# Side-chain swaps in a nanobody against a FlbD family protein

The target was a flagellar FlbD family protein from unclassified Candidatus Arthromitus, possibly a single domain of it.

Target sequence: MIQLTRTNDVVFYLNSNEIERIELIPETAIILLNGKTYIVKESIDEVIRRIIEFNRKIHYQYKKSVEN

Starting nanobody, numbered sequentially along its chain: QVQLVETGGGLVQAGGSLRLSCAASGRGLVILNMAWFRQAPGTEREFVALIKIFGPPIYADSVKGRFVISRDNDKNMAYLQMNSLKSEDTAIYYCGASNTLRPRYIGGKLEFDYWGQGTQVTVSS

Backbone model:
Amino acid sequence: MIQLTRTNDVVFYLNSNEIERIELIPETAIILLNGKTYIVKESIDEVIRRIIEFNRKIHYQYKKSVEN
Amino acid sequence: QVQLVETGGGLVQAGGSLRLSCAASGRGLVILNMAWFRQAPGTEREFVALIKIFGPPIYADSVKGRFVISRDNDKNMAYLQMNSLKSEDTAIYYCGASNTLRPRYIGGKLEFDYWGQGTQVTVSS
Repeated sequence: MIQLTRTNDVVFYLNSNEIERIELIPETAIILLNGKTYIVKESIDEVIRRIIEFNRKIHYQYKKSVEN
Repeated sequence: QVQLVETGGGLVQAGGSLRLSCAASGRGLVILNMAWFRQAPGTEREFVALIKIFGPPIYADSVKGRFVISRDNDKNMAYLQMNSLKSEDTAIYYCGASNTLRPRYIGGKLEFDYWGQGTQVTVSS
């Protein structure tokens, strides 16, 4: 799950696995596999960083589990 | 509006190395996947390598262990380091990119929103 902020300042959580694509119009638009679109306050770069950071956390936790 | 420009092609002897670069630019630019394809005369464009925003790169069997794809997200750049080159590697190399979170397949073929003009790589014996 990544935390995002709608343009009305409402915070929500999104499973990045549900994201189909990201567009800049001119705000950050996150388009889901089901066609739903969120316009968020975060920049493209920040959204990408949060997706990558969440993926790194999953990979790190998986590695730690295997080592133990 | 979005442009991909490949550089680094040229003539190289078999066994040699070459590094290709792909620079993306334009308004509304969102690049999440980048890939290299190649096309020799009289053949269809073939997949070479894919790099995603996360997870390991994917390579065609013909280049595994010899080619390395990498990227610089801050510069919207992708690179293809080509080592131990063979005459069979002679082709025009194309860069592709997409704004989808995961690579998109249509008819079993990898699909991209943006393509470059290509750069010639020629491997002589």

All the structures and binding effects here came from computation, and none was measured.

## p.Ile31Thr/p.Phe54Leu/p.Thr100Arg

For p.Ile31Thr/p.Phe54Leu/p.Thr100Arg, the model expected binding to fall relative to the starting design. So what had these binder residues been doing? Ile31 in CDR1 had no stable contact, Phe54 in CDR2 grazed the target's helical Ile51 and Asn55, and Thr100 in CDR3 rested on target Arg21. The mutant could not be placed reliably, so we could not single out a cause.

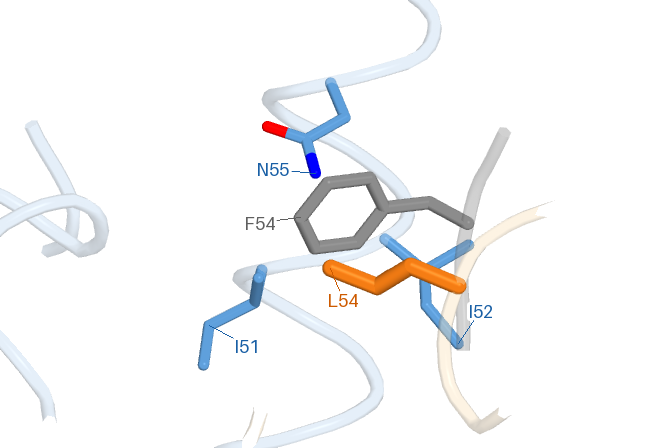
The p.Phe54Leu swap near target Ile51, Ile52 and Asn55, with the old side chain gray, the new one orange and target residues blue. Here and below, any dashes link polar atoms that lie close in one sampled model; the text counts only contacts that most of the models share.

## p.Val30Ser/p.Leu32Ile

In CDR1, p.Val30Ser/p.Leu32Ile was predicted to disfavor binding. Binder Val30 had nestled against target Ile22, Glu23 and Ile44, and binder Leu32 against Ile22 and Ile48. A small polar serine plausibly covered that greasy surface less well, but the mutant had no trustworthy pose to check. We kept the starting design.

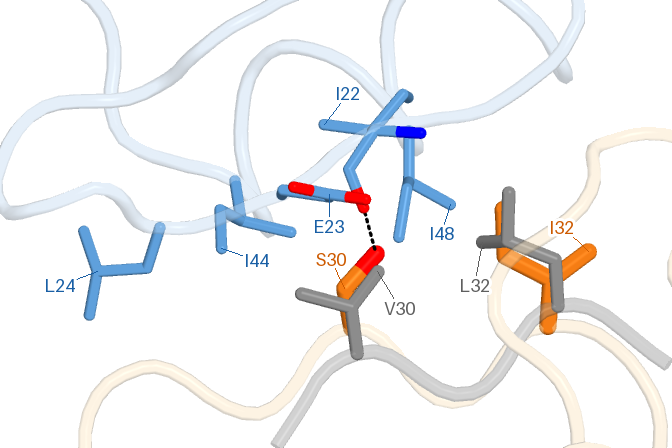
The p.Val30Ser/p.Leu32Ile swaps beside target Ile22, Glu23, Ile44 and Ile48.

## p.Phe54Met/p.Leu101Ile

The pair p.Phe54Met/p.Leu101Ile was worth a look, because it improved predicted binding. Where Phe54 had only brushed the target helix, the flexible Met54 settled against its Ile52 and Asn55. Binder residue 101 kept its backbone hydrogen bond to target Glu20 and its contact with Ile19, while trading Ile51 for Ile22. Either hydrophobic swap might have fitted better, and both entered the current lead.

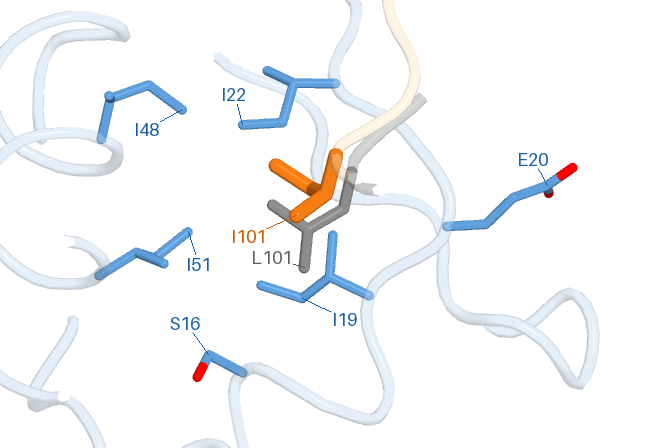
The p.Leu101Ile swap among target Ile19, Glu20, Ile22 and Ile51.

## p.Asn99Tyr/p.Arg102Glu

When p.Asn99Tyr/p.Arg102Glu was introduced into the current lead, predicted binding weakened sharply. Binder Asn99 had lain against target Arg21 and hydrogen-bonded to the Ile22 backbone, while binder Arg102 bonded to the backbone of Asn17 and Ile19. Glutamate cannot donate hydrogen bonds as arginine does, and tyrosine needs more room than asparagine. With no dependable pose, both explanations remained guesses.

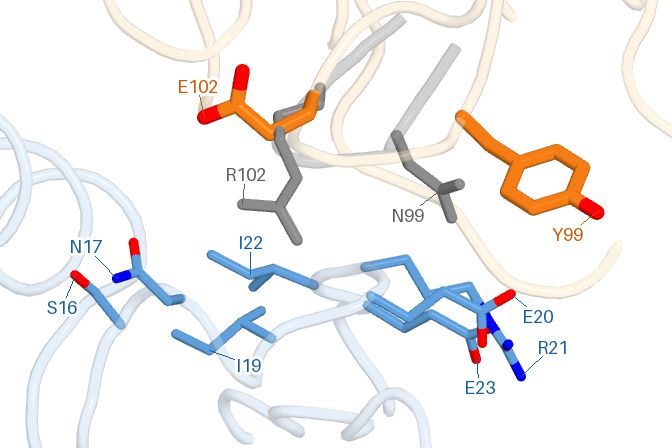
The p.Asn99Tyr/p.Arg102Glu swaps along target Asn17, Ile19, Arg21 and Ile22.

## p.Gly28Pro/p.Leu29Ile/p.Val30Arg

For p.Gly28Pro/p.Leu29Ile/p.Val30Arg, the model expected binding to rise, and all three CDR1 swaps joined the current lead. Binder Arg30 lay across target Ile44 and Ile48 and formed a salt bridge with Asp45. That suited arginine's chemistry: a long greasy stem ending in a positive charge. Pro28 lightly touched target Leu24 and Ile44, while Ile29, like the leucine before it, made no lasting contact.

The neighbors shifted too. Binder Arg27 paired with target Glu23 and binder Ile31 reached Ile22, while binder Leu32, Met54 and Asn99 lost their packing against target Ile48, Asn55 and Arg21, respectively. The credit belonged to the set.

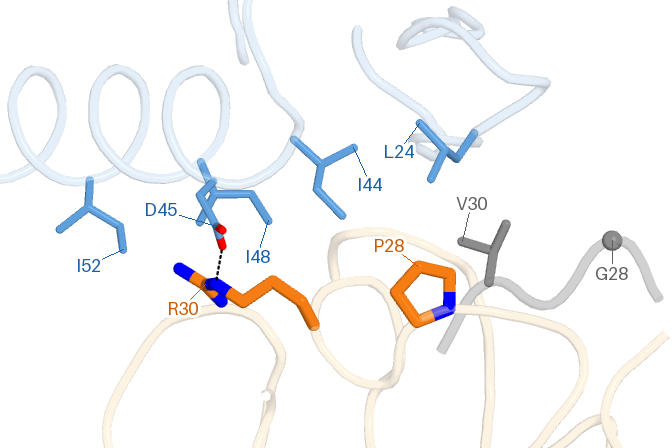
The p.Gly28Pro/p.Val30Arg swaps near target Leu24, Ile44, Asp45 and Ile48, with the old binder laid onto the new pose.

## p.Arg27Ala/p.Arg30Lys/p.Thr100Lys

The swaps p.Arg27Ala/p.Arg30Lys/p.Thr100Lys strongly disfavored binding in the prediction. Binder Ala27 lost the packing and salt bridge with target Glu23. Lys30 kept the bridge to target Asp45 but left Ile48, and Lys100 leaned on target Glu20. Losing the charge at binder position 27 was one possible cause, though it was not isolated.

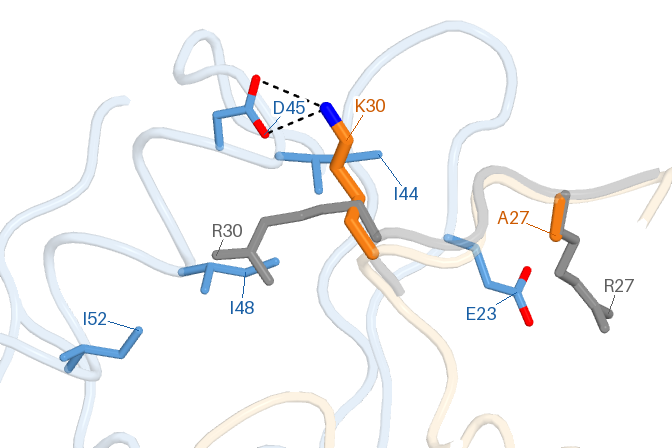
The p.Arg27Ala/p.Arg30Lys swaps facing target Glu23, Ile44, Asp45 and Ile48.

## p.Arg30Phe/p.Ile31Pro/p.Ile53Pro

The mutant p.Arg30Phe/p.Ile31Pro/p.Ile53Pro deserved a look, because it severely impaired predicted binding. Phenylalanine could not replace binder Arg30's salt bridge to target Asp45. The prolines displaced binder Ile31, which had covered target Ile22, Glu23 and Ile44, and binder Ile53, which had covered Ile48. They may also have distorted the loops, but no credible pose emerged.

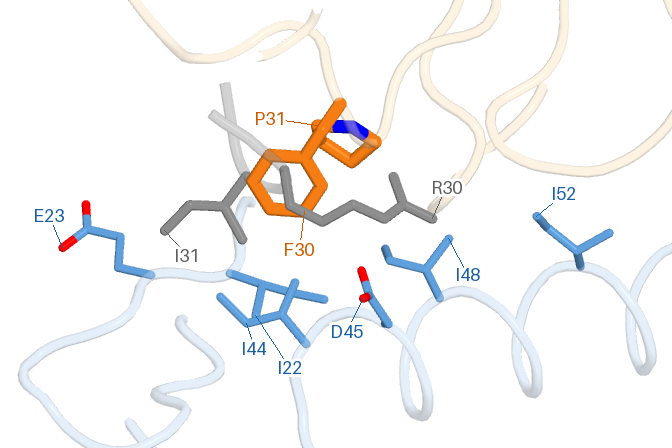
The p.Arg30Phe/p.Ile31Pro swaps near target Ile22, Glu23, Ile44, Asp45 and Ile48.

## p.Arg30Trp/p.Met54Leu

With p.Arg30Trp/p.Met54Leu in the current lead, predicted binding was much weaker, and the complex again could not be modelled with confidence. Binder Met54 had been resting on target Ile51 and Ile52, and leucine was a conservative replacement. Suspicion therefore leaned toward Trp30, a bulky, uncharged ring where arginine had met target Asp45.

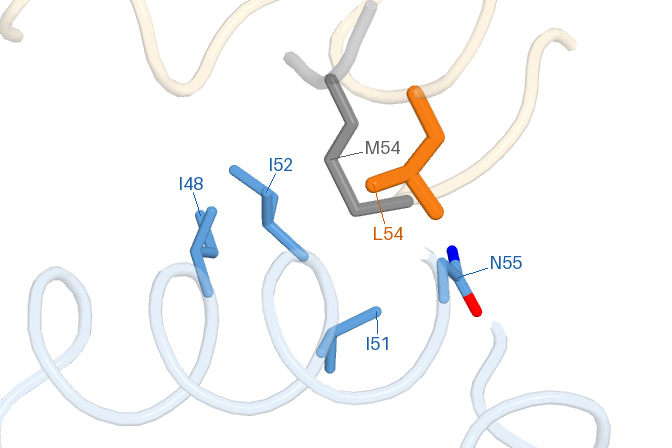
The p.Met54Leu swap beside target Ile48, Ile51, Ile52 and Asn55.

## p.Arg27Lys/p.Arg30Lys

For p.Arg27Lys/p.Arg30Lys, the model expected binding to hold, and the current lead stayed. Both salt bridges survived, binder Lys27 to target Glu23 and binder Lys30 to Asp45, despite some lost packing. A long, positive side chain apparently sufficed at each site. Looking back, this suggested that the earlier Lys30 mutant had suffered from Ala27, Lys100 or both.

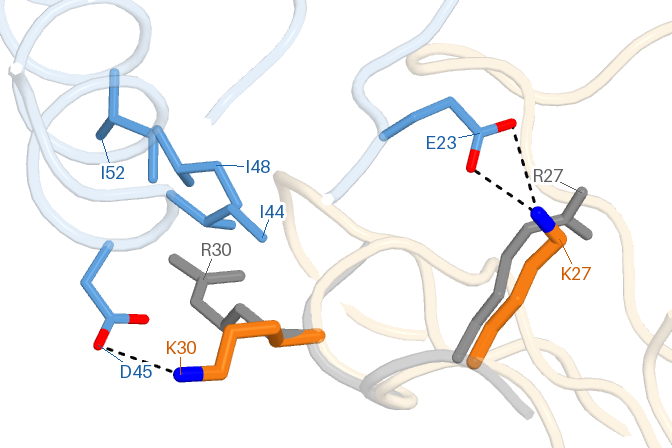
The p.Arg27Lys/p.Arg30Lys swaps facing target Glu23, Ile44, Asp45 and Ile48.

## p.Asn99Val/p.Phe112Met

Within CDR3, p.Asn99Val/p.Phe112Met was predicted to favor binding, and both swaps were carried forward. Binder Asn99 had by now been only skimming target Arg21 and Glu23. Val99 sat against Arg21, plausibly helped by valine's liking for an extended backbone beside a strand. Binder residue 112 made no stable contact before or after, though an indirect contribution remained possible. Meanwhile, binder Arg27 exchanged its contacts with target Glu23 for a hydrogen bond to the Ile22 backbone.

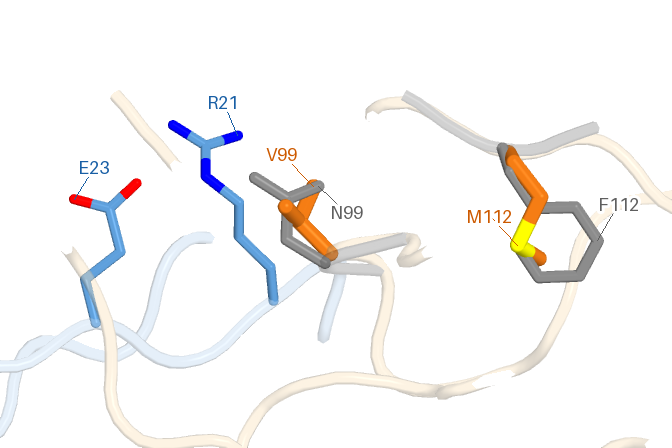
The p.Asn99Val/p.Phe112Met swaps, with target Arg21 and Glu23.

## p.Met54Leu/p.Thr100Arg

The pair p.Met54Leu/p.Thr100Arg was worth a look, because it hardly moved predicted binding. Binder Leu54 covered target Ile51 and Ile52 as methionine had, which strengthened the earlier case against Trp30. Where Thr100 had made only glancing contact, binder Arg100 formed a salt bridge with target Glu20, and binder Arg27 returned to Glu23. The added charge pairs brought no net gain, and the current lead stayed.

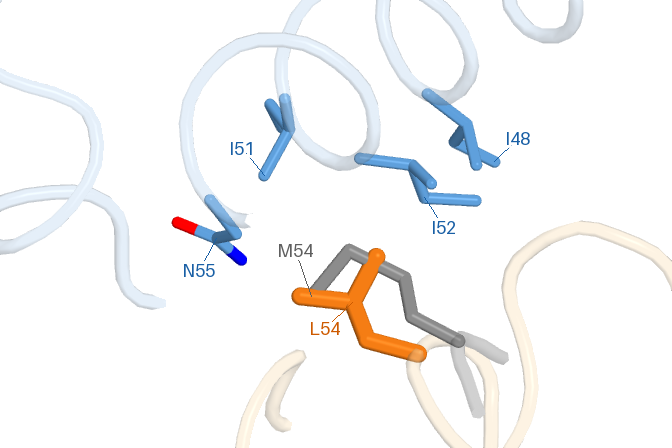
The p.Met54Leu swap beside target Ile51 and Ile52.

## p.Ile31Pro/p.Ile101Leu/p.Met112Leu

When p.Ile31Pro/p.Ile101Leu/p.Met112Leu went into the current lead, predicted binding weakened. Binder Pro31 kept target Ile44 but lost Ile22 and Glu23, and binder Pro28 slid from Ile44 to Leu24. Leu101 retained target Ile19 and the backbone bond to Glu20 but no longer packed against Glu20. Leu112 stayed clear of the target. Thinner coverage of the target strand was a reasonable explanation.

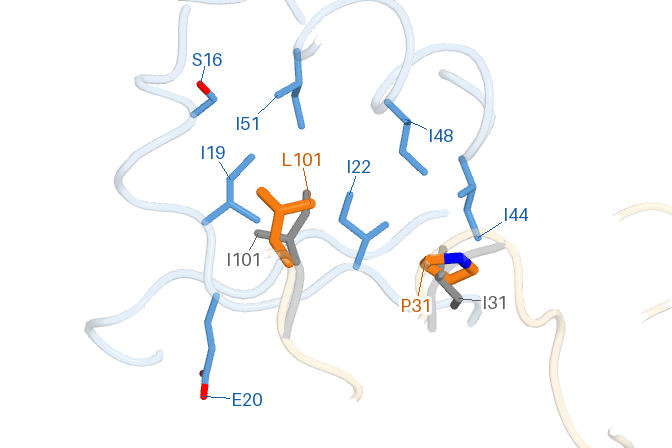
The p.Ile31Pro/p.Ile101Leu swaps near target Ile19, Glu20, Ile22 and Ile44.

## p.Pro28Ala/p.Arg30His/p.Arg102Lys

For p.Pro28Ala/p.Arg30His/p.Arg102Lys, the model expected binding to fall steeply. Binder Ala28 lost the contact with target Ile44. His30, shorter than arginine and mostly neutral, only grazed target Asp45 and Ile48. Lys102 brushed target Asn17 without arginine's hydrogen bonds to the backbone. Each swap gave something up, and a restored bridge from binder Arg27 to target Glu23 did not compensate.

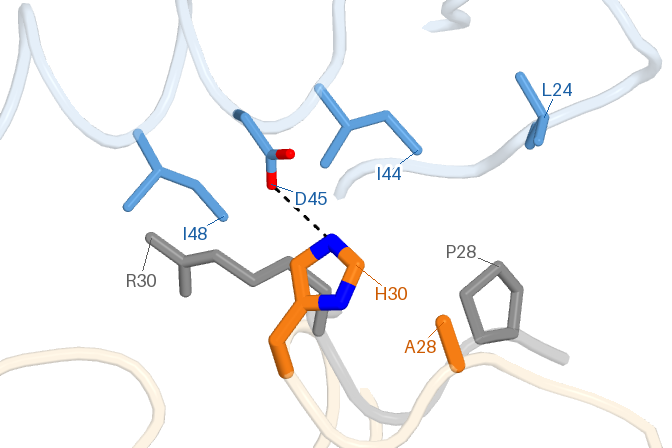
The p.Pro28Ala/p.Arg30His swaps near target Leu24, Ile44, Asp45 and Ile48.

## p.Arg30Tyr/p.Ile31Leu/p.Gly55Leu

Together, p.Arg30Tyr/p.Ile31Leu/p.Gly55Leu heavily disfavored predicted binding. Binder Tyr30 made no salt bridge and scarcely reached target Ile44 and Asp45, Leu31 kept only target Ile44, and Leu55, like the glycine, had no stable contact. Binder Pro28, Ile53 and Val99 also lost their packing, so the disturbance seemed to spread across all three loops.

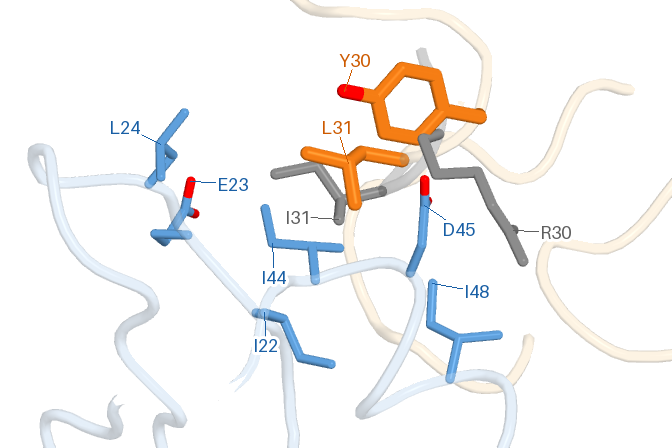
The p.Arg30Tyr/p.Ile31Leu swaps near target Ile22, Glu23, Ile44 and Asp45.

## p.Ile58Glu/p.Thr100Arg

The mutant p.Ile58Glu/p.Thr100Arg merited a look, because it left predicted binding about where it was. Binder residue 58, in CDR2, engaged the target in neither form. Arg100 again bridged to target Glu20, and binder Arg102 bonded to the Ser16 backbone. Perhaps these polar contacts merely repaid the cost of shedding water. Neither swap was kept.

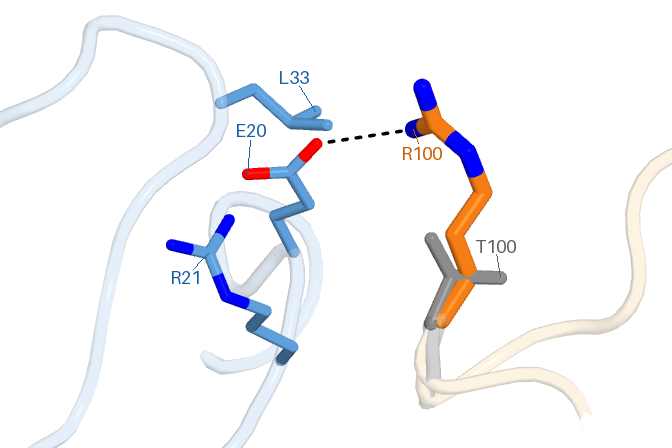
The p.Thr100Arg swap beside target Glu20, Arg21 and Leu33.

## p.Thr100Arg/p.Glu111Val

When p.Thr100Arg/p.Glu111Val was introduced, predicted binding was essentially unchanged, and the current lead stayed. Binder residue 111 lacked a stable contact either way. Binder Arg100 once more paired with target Glu20, and binder Arg27 switched from the Ile22 backbone to Glu23. A salt bridge in a model, then, was no guarantee of a gain.

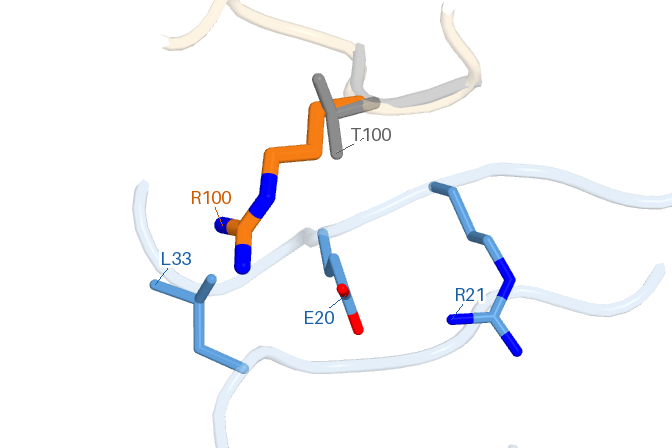
The p.Thr100Arg swap with target Glu20, Arg21 and Leu33.

## p.Arg30Val/p.Ile58Glu

For p.Arg30Val/p.Ile58Glu, the model expected binding to drop. Binder Val30 still touched target Ile44, but Ile48 and the Asp45 salt bridge were lost. Glu58 remained out of contact and had already been tolerated alongside Arg100, so losing Arg30 was the likelier cause.

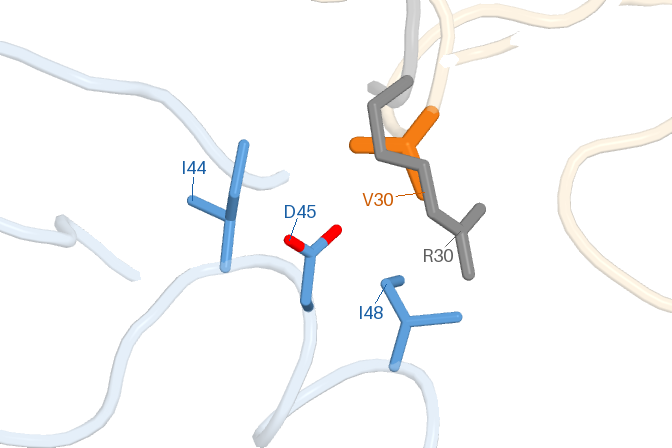
The p.Arg30Val swap facing target Ile44, Asp45 and Ile48.

## The overall best design

The best design carried p.Gly28Pro/p.Leu29Ile/p.Val30Arg/p.Phe54Met/p.Asn99Val/p.Leu101Ile/p.Phe112Met. Its predicted binding was far better than the starting nanobody's, although confidence in the modelled interface was only moderate.

Final sequence: QVQLVETGGGLVQAGGSLRLSCAASGRPIRILNMAWFRQAPGTEREFVALIKIMGPPIYADSVKGRFVISRDNDKNMAYLQMNSLKSEDTAIYYCGASVTIRPRYIGGKLEMDYWGQGTQVTVSS

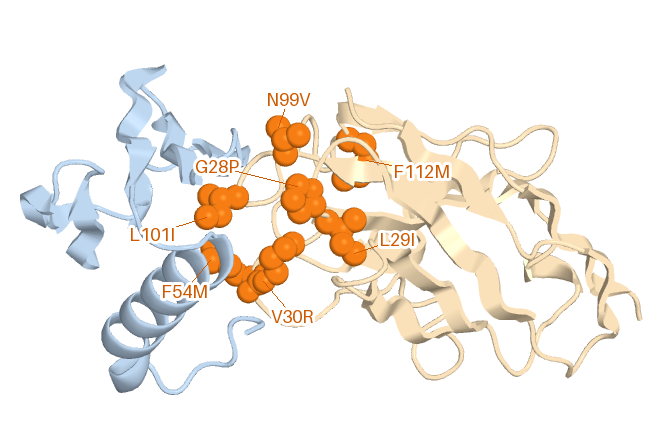
The whole final complex, with the target pale blue, the binder pale orange and side chains that differ from the start as orange spheres.

## What this target wanted from a binder

Along the target's helix, the predictions favored a long, positive side chain at binder position 30, arginine or lysine, lying over Ile44 and pairing with Asp45. Around it they favored hydrophobic cover: binder Pro28 on target Ile44, Ile31 on target Ile22 and Ile44, Ile53 on target Ile48, and methionine or leucine at 54 on target Ile51 and Ile52.

Along the target's strand and the stretch before it, they favored binder Val99 against Arg21, Ile101 against Ile19 with its backbone bonded to Glu20, and Arg102 bonding to the backbone of Asn17 and Ile19. Arginine or lysine suited binder position 27, near target Ile22 and Glu23. Arginine at binder position 100 offered no clear advantage.

The predictions argued against rings or short side chains at binder position 30, proline at 31, alanine at 27 and replacing Arg102. Since every mutant combined swaps, these preferences were inferences from the overall pattern.